Interviewer: How does a nanobody grip a helical surface where greasy leucines and a phenylalanine sit among acidic side chains? That is the problem posed by this bacterial type II toxin-antitoxin system toxin of the RelE/ParE family.

The target sequence: MRTFVVINENIQTQLDKDIKSALFDEEVRLLIAFWKTEIEEIGFDDYLISDLAQSLDDHRLSKDRQGERSITLNPKGGRLIYKYFKGKVTVKVIKISPDHNYS

The starting nanobody: EVQLVESGGGLVQAGGSLGLSCSASGLILRFLANGWYRQAPGKQREFVARIASDGKTDYADTVKGRFTISRDNAKNTVYLQMNSLKPEDTAVYYCSSSVTSRYRYWGQGTLVTVSS

Predicted starting complex, target first:
């Protein structure tokens, strides 16, 4: 099953700003591109049980973000928050935050 | 594009040492399990060494104590130091990186020949 990973332009623009402001290192672009590529290559179900998902501490969120998942982008607590839409076989990136305070 | 490129293979005398390296592009090795496999002529490819994303290592019994796997995360490179080499170690050595047990990337291989 081919999974699509969608990162809308407004999220990309905010990431670019955060990199220019040194809230993220440039390396985070490579990590996000790698993450997207691997999910699209192997599919979401296989990704969830992968060494990549485990290494990124991929986990479900709760409370006001129920249905969303988070991965860790750096030791400073940077996060990517996303949601998987099974019916569309699509991962949609919701937010890329330079710290773990993503509410 | 994913690419794993092995280097360091060659001809070495029995009892000698040889260091292999594997450089990665299109992959970020610190997030994956990385390993070395080898295939001697007429034999099946066999496991040699593995380093997990958390740094834990595992070795085939036939190489324990002689071979050491390591990873330099800054250089995105995995290494295999081979000491006390034996003619039985002659093989093509393949670098690998696995996303899951079923989904693995391979390099092209580097030949190691150990003469008696």
């Amino acid at each position: 099953m081919r999974t699509f990973v969608v990162i809308n332009e407004n999220i990309q623009t905010q990431l670019d700003k955060d990199i220019k402001s040194a809230l993220f290192d440039e390396e985070v672009r490579l990590l996000i591109a790698f993450w997207k590529t691997e999910i699209e290559e192997i599919g979401f179900d296989d990704y969830l049980i992968s060494d990549l998902a485990q290494s990124l501490d991929d986990h479900r969120l709760s409370k006001d973000r129920q249905g969303e998942r988070s991965i860790t982008l750096n030791p400073k607590g940077g996060r990517l928050i996303y949601k998987y839409f099974k019916g569309k076989v699509t991962v949609k990136v919701i937010k890329i935050s330079p710290d773990h305070n993503y509410s | 594009e994913v690419q794993l490129v092995e280097s360091g293979g060659g001809l070495v005398q029995a009892g000698g040492s040889l260091g292999l390296s594997c450089s990665a592009s299109g992959l970020i090795l610190r997030f994956l399990a990385n390993g070395w496999y080898r295939q001697a002529p007429g034999k099946q490819r066999e496991f040699v060494a593995r380093i997990a994303s958390d740094g834990k290592t595992d070795y085939a019994d036939t190489v324990k104590g002689r071979f050491t796997i390591s990873r330099d995360n800054a250089k995105n490179t995995v290494y295999l130091q081979m000491n006390s080499l034996k003619p039985e170690d002659t093989a093509v050595y393949y670098c690998s990186s696995s996303v899951t047990s079923r989904y693995r990337y391979w390099g092209q291989g580097t030949l190691v020949t150990v003469s008696s």

Designer: Hydrophobic groups generally favor burial, while carboxylates need water or polar partners. Every structure and outcome here is computed, not measured. Numbering runs sequentially along each chain rather than by an antibody scheme, and mutations are always the binder's. The starting design has no reliable predicted pose.

Interviewer: F31L is in CDR1, where no contacts can yet be assigned. Would it leave the binder binding any differently?

Designer: Yes, more strongly, by prediction, so it becomes the parent sequence. Binder L31 nestles against target F34, L52, S55 and L56, with a backbone hydrogen bond to S55. Leucine probably fits this patch better than a rigid ring.

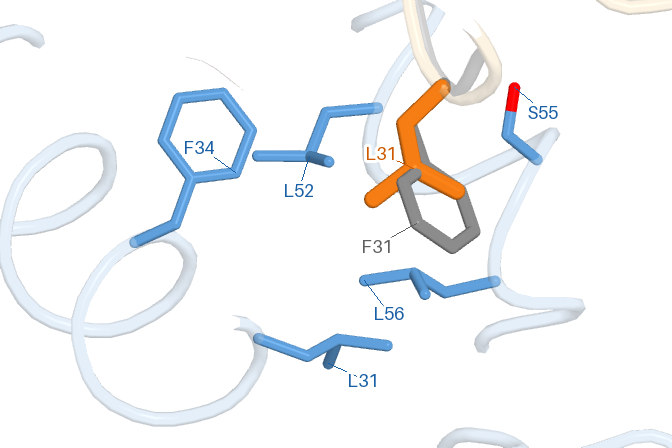
F31L beside target L31, F34, L52, S55 and L56, with the old side chain gray, the new one orange and target residues blue. In every panel, a dashed line is a polar contact in that particular model; only those that persist from model to model count as bonds in the text.

Interviewer: In CDR3, R102 forms a salt bridge with target D46, while Y103 touches target I42 and hydrogen-bonds to D46. Tell me plainly whether R102A with Y103R helps or harms.

Designer: It helps predicted binding, and both are kept. A102 has no lasting contact, but R103 pairs with target E38 and lies against E41 and I42. Binder I28 and L31 also trade target F34 for nearby residues. Relocating the positive charge may suit the acidic helix, though neither mutation is isolated.

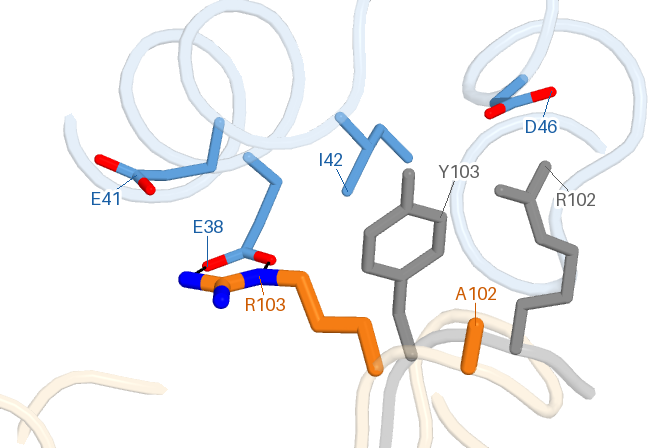
R102A and Y103R with target E38, E41, I42 and D46.

Interviewer: V99 in CDR3 rests on target E38 and shares a backbone hydrogen bond with target D51. Does V99T hurt binding?

Designer: Yes, in the model, so V99 stays. Threonine adds a hydrogen bond to E38 and touches target F34 and L52, but binder L32 loses L52. In this setting, the gains may not repay that loss.

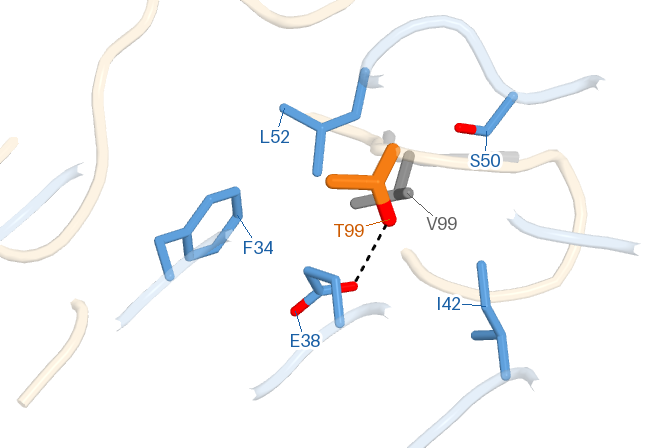
V99T with target F34, E38 and L52.

Interviewer: Binder L31 sits against target L31, L52, S55 and L56. Does L31Y cost us anything?

Designer: Yes, predicted binding is lost, and leucine stays. Tyrosine keeps the same partners, so the contacts don't explain it, though phenylalanine also fared worse here.

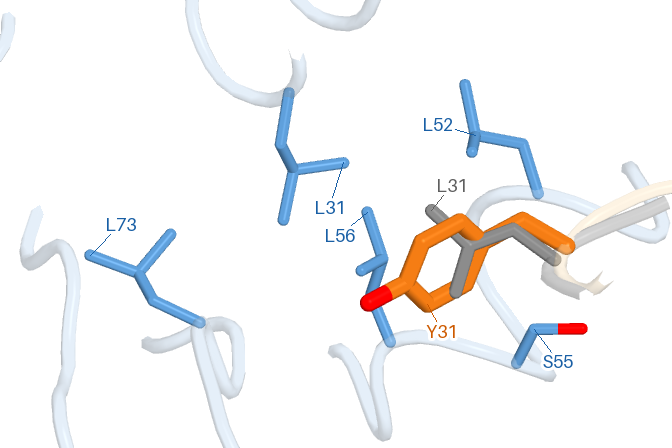
L31Y with target L31, L52, S55 and L56.

Interviewer: T100 in CDR3 touches target S50, and R103 pairs with target E38. Would T100Q with R103I change binding?

Designer: Yes, it is predicted to be far weaker, with no dependable pose. Losing the salt bridge is a plausible cause, but glutamine may contribute.

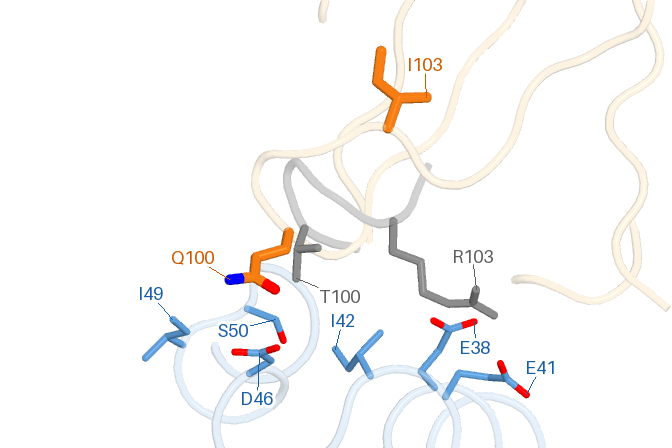
T100Q and R103I with target E38, E41, I42 and S50.

Interviewer: Y105 in CDR3 touches target F34 and hydrogen-bonds to E38, while binder L31 occupies the leucine patch. Does L31I with Y105A help or harm?

Designer: It harms predicted binding greatly, and the pose becomes uncertain. Isoleucine branches closer to the backbone and alanine removes a ring and its hydroxyl; either could be responsible.

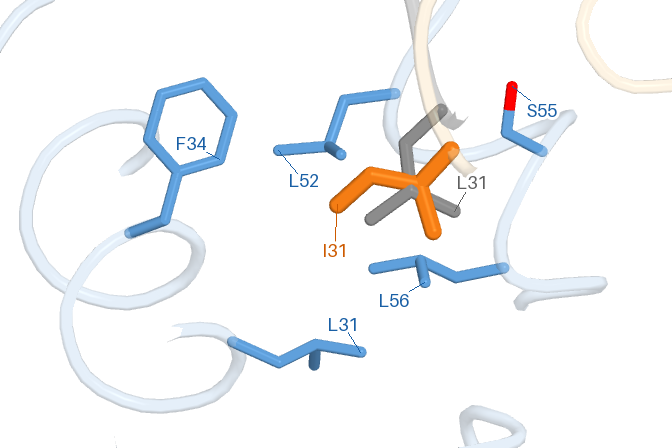
L31I with target L31, F34, L52, S55 and L56.

Interviewer: A33 in CDR1 and S98 in CDR3 only graze target D51. Does A33P with S98L hurt?

Designer: Yes, modelled binding falls. P33 presses on D51 and L98 still only brushes it, while binder I28 loses target E27 and binder Y105 loses target F34. The loops may be subtly displaced.

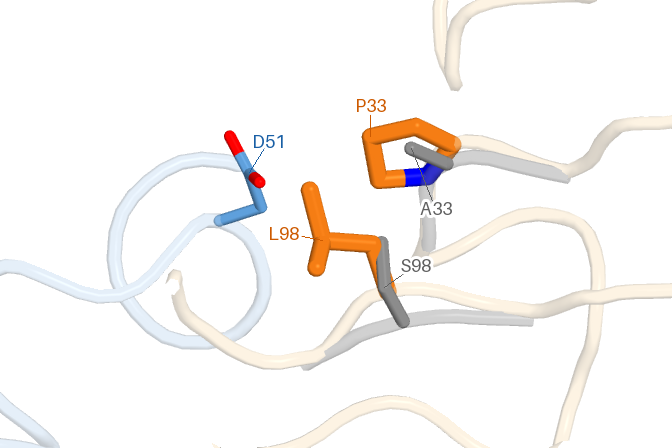
A33P and S98L with target D51.

Interviewer: L32 in CDR1 covers target F34 and L52, and V99 contacts target E38 and D51. Is there a cost to L32A with V99Y?

Designer: Yes, a large predicted loss, with no convincing placement. Alanine may leave F34 uncovered, or tyrosine may crowd the helix.

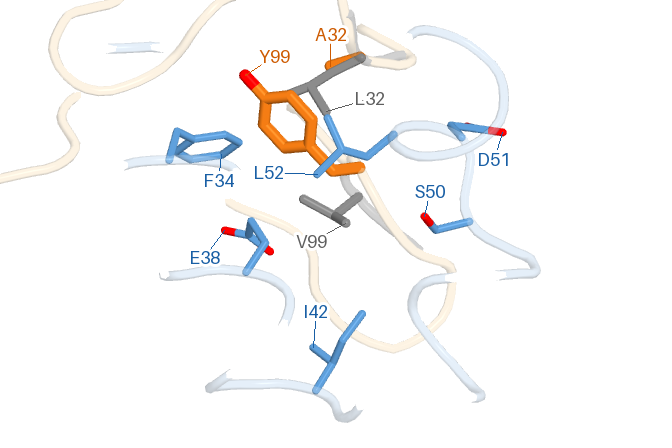
L32A and V99Y with target F34, E38, D51 and L52.

Interviewer: In CDR1, L27 touches target F34, and I28 touches target E27, L30 and L31. Would L27D with I28R bind any differently?

Designer: Yes, far more weakly by prediction, and no clear pose emerges. Putting charges against mostly hydrophobic partners probably carries a price in shed water.

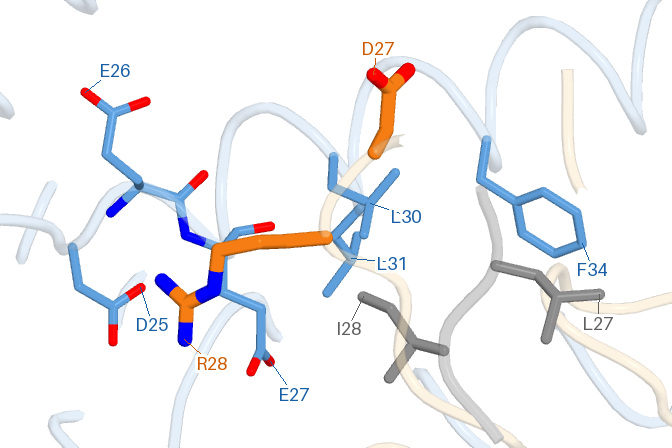
L27D and I28R laid onto the parent's pose, near target E27, L30, L31 and F34.

Interviewer: With I28 on that same helix and R103 paired with target E38, tell me whether I28P with R103L helps or harms.

Designer: It harms badly in the prediction, leaving the pose unresolved. Proline could distort CDR1, and leucine cannot form a salt bridge.

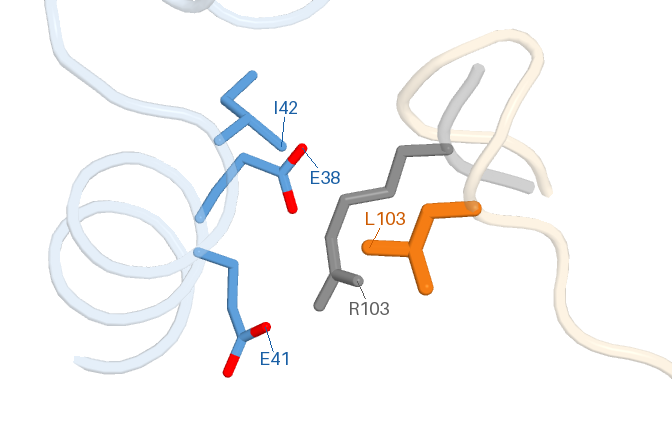
R103L with target E38, E41 and I42.

Interviewer: L31W with R103Y replaces the binder's leucine-patch contact and its partner for target E38. Does that hurt?

Designer: Yes, predicted binding drops steeply, without a trustworthy pose. Tryptophan may be too bulky and tyrosine lacks the charge, but their effects can't be separated.

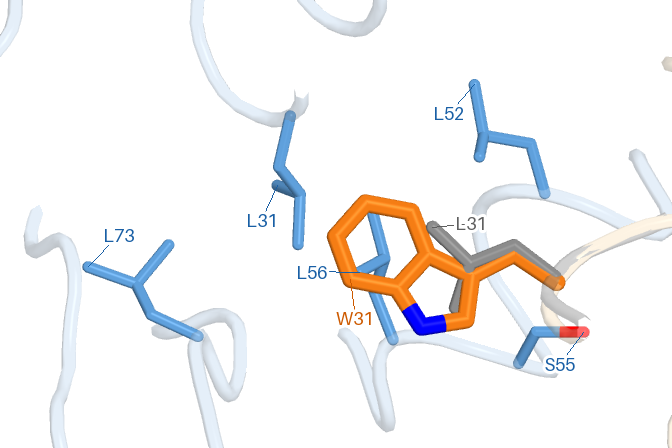
L31W laid onto the parent's pose, near target L31, L52, S55 and L56.

Interviewer: L32 lies on target F34 and L52, and R103 on target E38, E41 and I42. Does L32V with R103G cost anything?

Designer: Yes, a great deal of predicted binding, along with any settled pose. Every mutant that removed R103 has fared this way, which points toward the arginine, though each carried a second mutation.

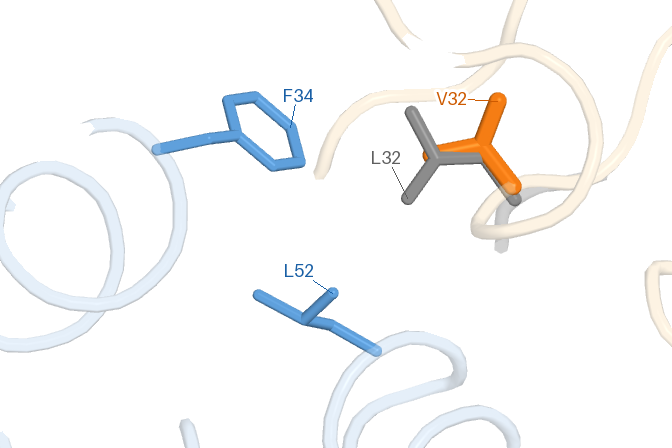
L32V with target F34 and L52.

Interviewer: L29 in CDR1 has no persistent target contact. Would L29V make any difference?

Designer: Yes, predicted binding is stronger, and this becomes the parent sequence. Valine has no lasting contact either, so the interface offers no explanation; an effect on loop shape is only a guess.

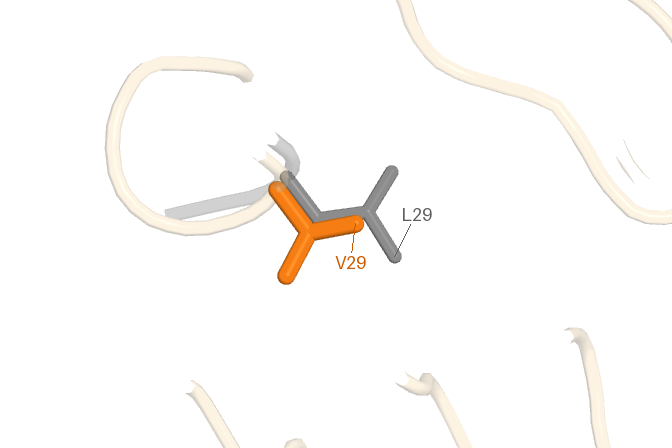
L29V, with no target residue close enough to draw.

Interviewer: D54 in CDR2 makes no regular contact, and T100 touches target S50. Does D54N with T100V help or harm?

Designer: It harms modelled binding, and neither is kept. N54 stays clear of the target and V100 still touches S50, so the contacts reveal no cause.

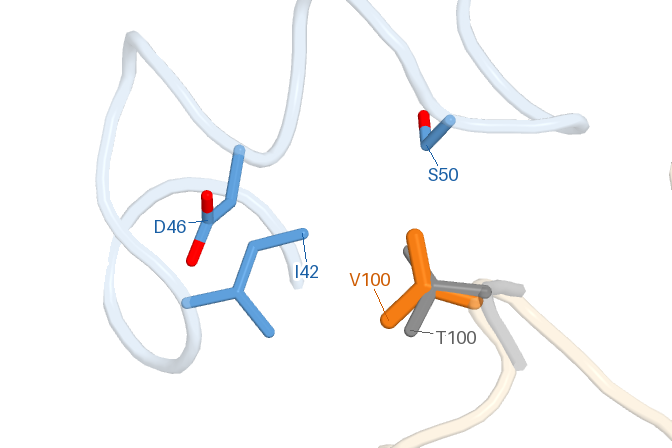
T100V with target I42, D46 and S50.

Interviewer: L32 still covers target F34 and L52. Does L32D hurt?

Designer: Yes, severely in the prediction, and the binder has no reliable placement. This mutation stands alone, so the inference is cleaner: a carboxylate seems poorly tolerated against those hydrophobic side chains.

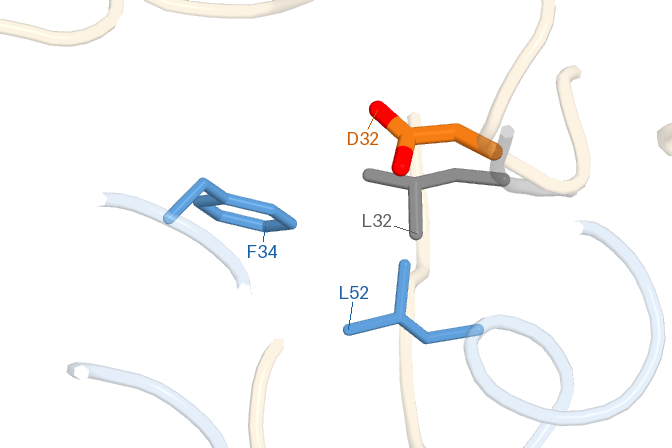
L32D with target F34 and L52.

Interviewer: V99 contacts target E38 and D51, and T100 contacts target S50. Does V99T with T100V cost us anything?

Designer: No, it gains predicted binding, and both join the parent sequence. The pose shifts. T99 touches target F34 and hydrogen-bonds to E38, as do the backbones of binder V100 and S101. V100 also packs against target E38, S50 and L52.

In CDR1, R30 exchanges its salt bridge with target E27 for a hydrogen bond to the target's L73 backbone. Binder L31 regains target F34 but loses its bond to S55, and binder L27 leaves F34. Both mutations appeared in weaker mutants before, so they may depend on each other to seat CDR3 around E38, although the backgrounds also differed.

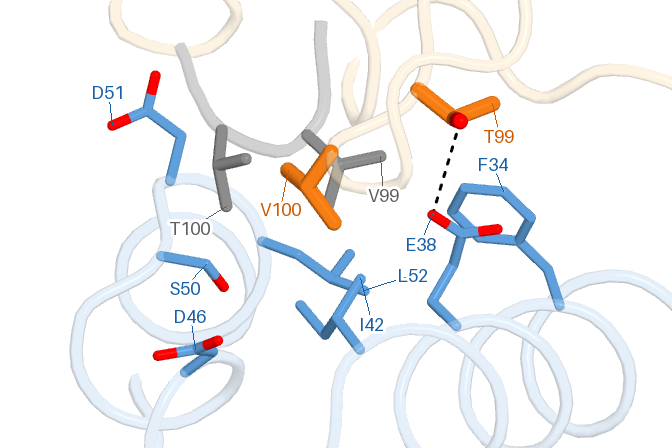
V99T and T100V with target F34, E38, S50, D51 and L52.

Interviewer: D54 still has no steady partner. Would D54N alone change binding?

Designer: No, predicted binding is essentially the same, and the parent stands. N54 also makes no lasting contact. That hints that T100V caused the earlier pair's loss, though the pose has since moved.

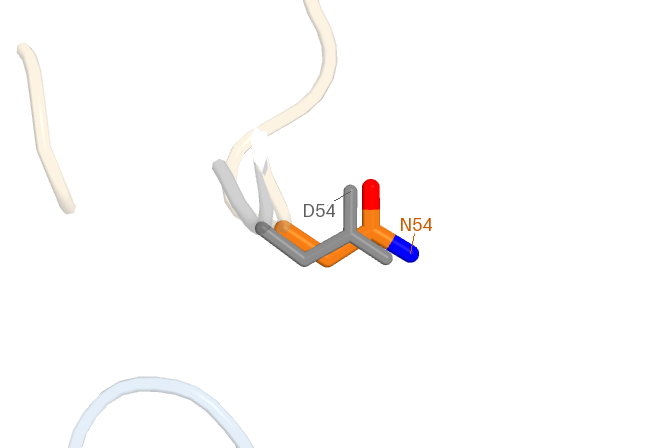
D54N, with no target residue near enough to show.

Interviewer: Binder L27 now just brushes target L30. Tell me plainly whether L27Y helps or harms.

Designer: It harms predicted binding greatly, leaving no credible pose. So slight a contact doesn't explain that; leucine may instead support the shape of CDR1.

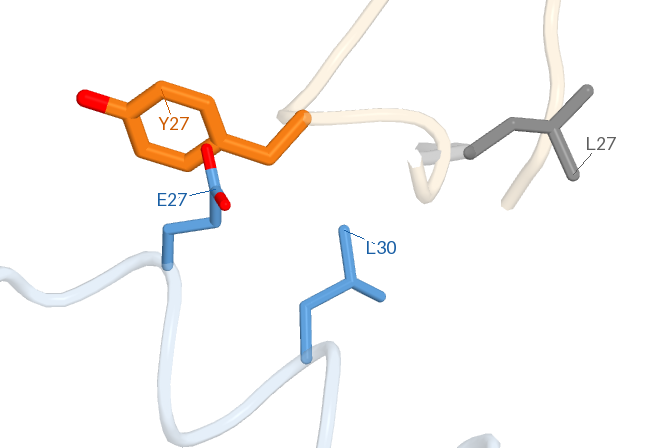
L27Y laid onto the parent's pose, near target E27 and L30.

Interviewer: L32 now rests on target F34, and A52 in CDR2 has no stable contact. Does L32V with A52R hurt?

Designer: No, it helps in the prediction, and both are kept. V32 holds on to F34, while R52 just reaches target D51. Charge attraction may contribute, but no salt bridge appears and neither mutation is isolated. Valine's acceptability here suggests R103G drove the earlier loss, allowing for the changed pose.

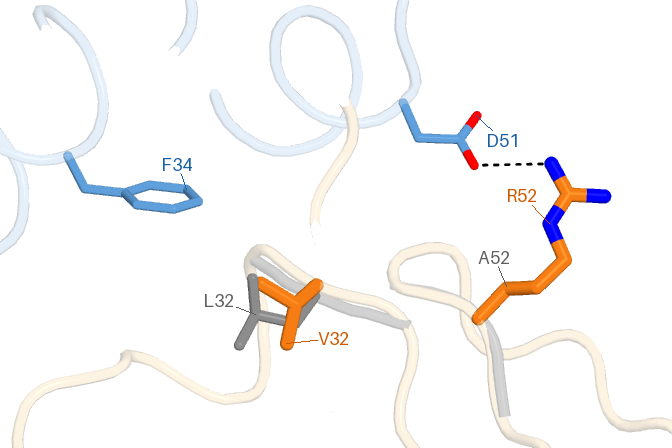
L32V and A52R with target F34 and D51.

Interviewer: Which design comes out best overall?

Designer: That one, carrying L29V, F31L, L32V, A52R, V99T, T100V, R102A and Y103R. It has a confidently modelled interface and far better predicted binding than the start.

Its sequence: EVQLVESGGGLVQAGGSLGLSCSASGLIVRLVANGWYRQAPGKQREFVARIRSDGKTDYADTVKGRFTISRDNAKNTVYLQMNSLKPEDTAVYYCSSSTVSARRYWGQGTLVTVSS

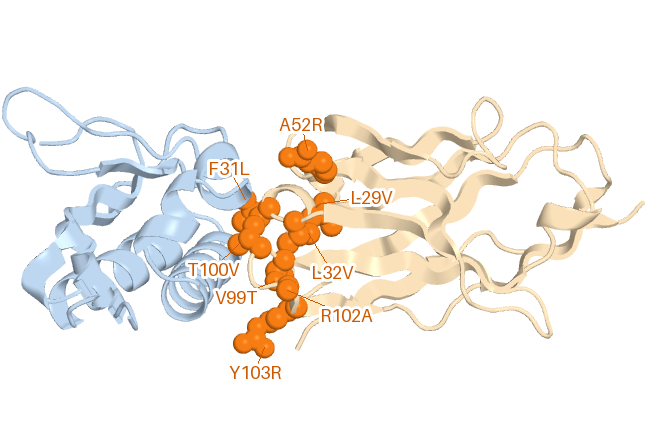
The whole final complex, with the target pale blue, the binder pale orange and side chains differing from the start as orange spheres.

Interviewer: What does this target want from a binder?

Designer: The predictions favor aliphatic side chains in CDR1: I28 against target E27, L30 and L31, leucine at 31 against target L31, F34, L52 and L56, and V32 on target F34. Hydrogen bonds flank them, from binder R30 to the target's L73 backbone and from binder S53 to target S55.

In CDR3, they favor hydrogen-bond donors around target E38, supplied by T99, S101 and the V100 backbone, with V100's hydrophobic side chain reaching target L52. They also favor arginine at 103, which ends up paired with target E41.

They disfavor aromatic rings at binder position 31, tyrosine at 27 and a negative charge at 32, and, less conclusively, charges at 27 and 28 or removing R103. Binder positions 99 and 100 are best judged together, since the predictions favor threonine and valine there as a pair.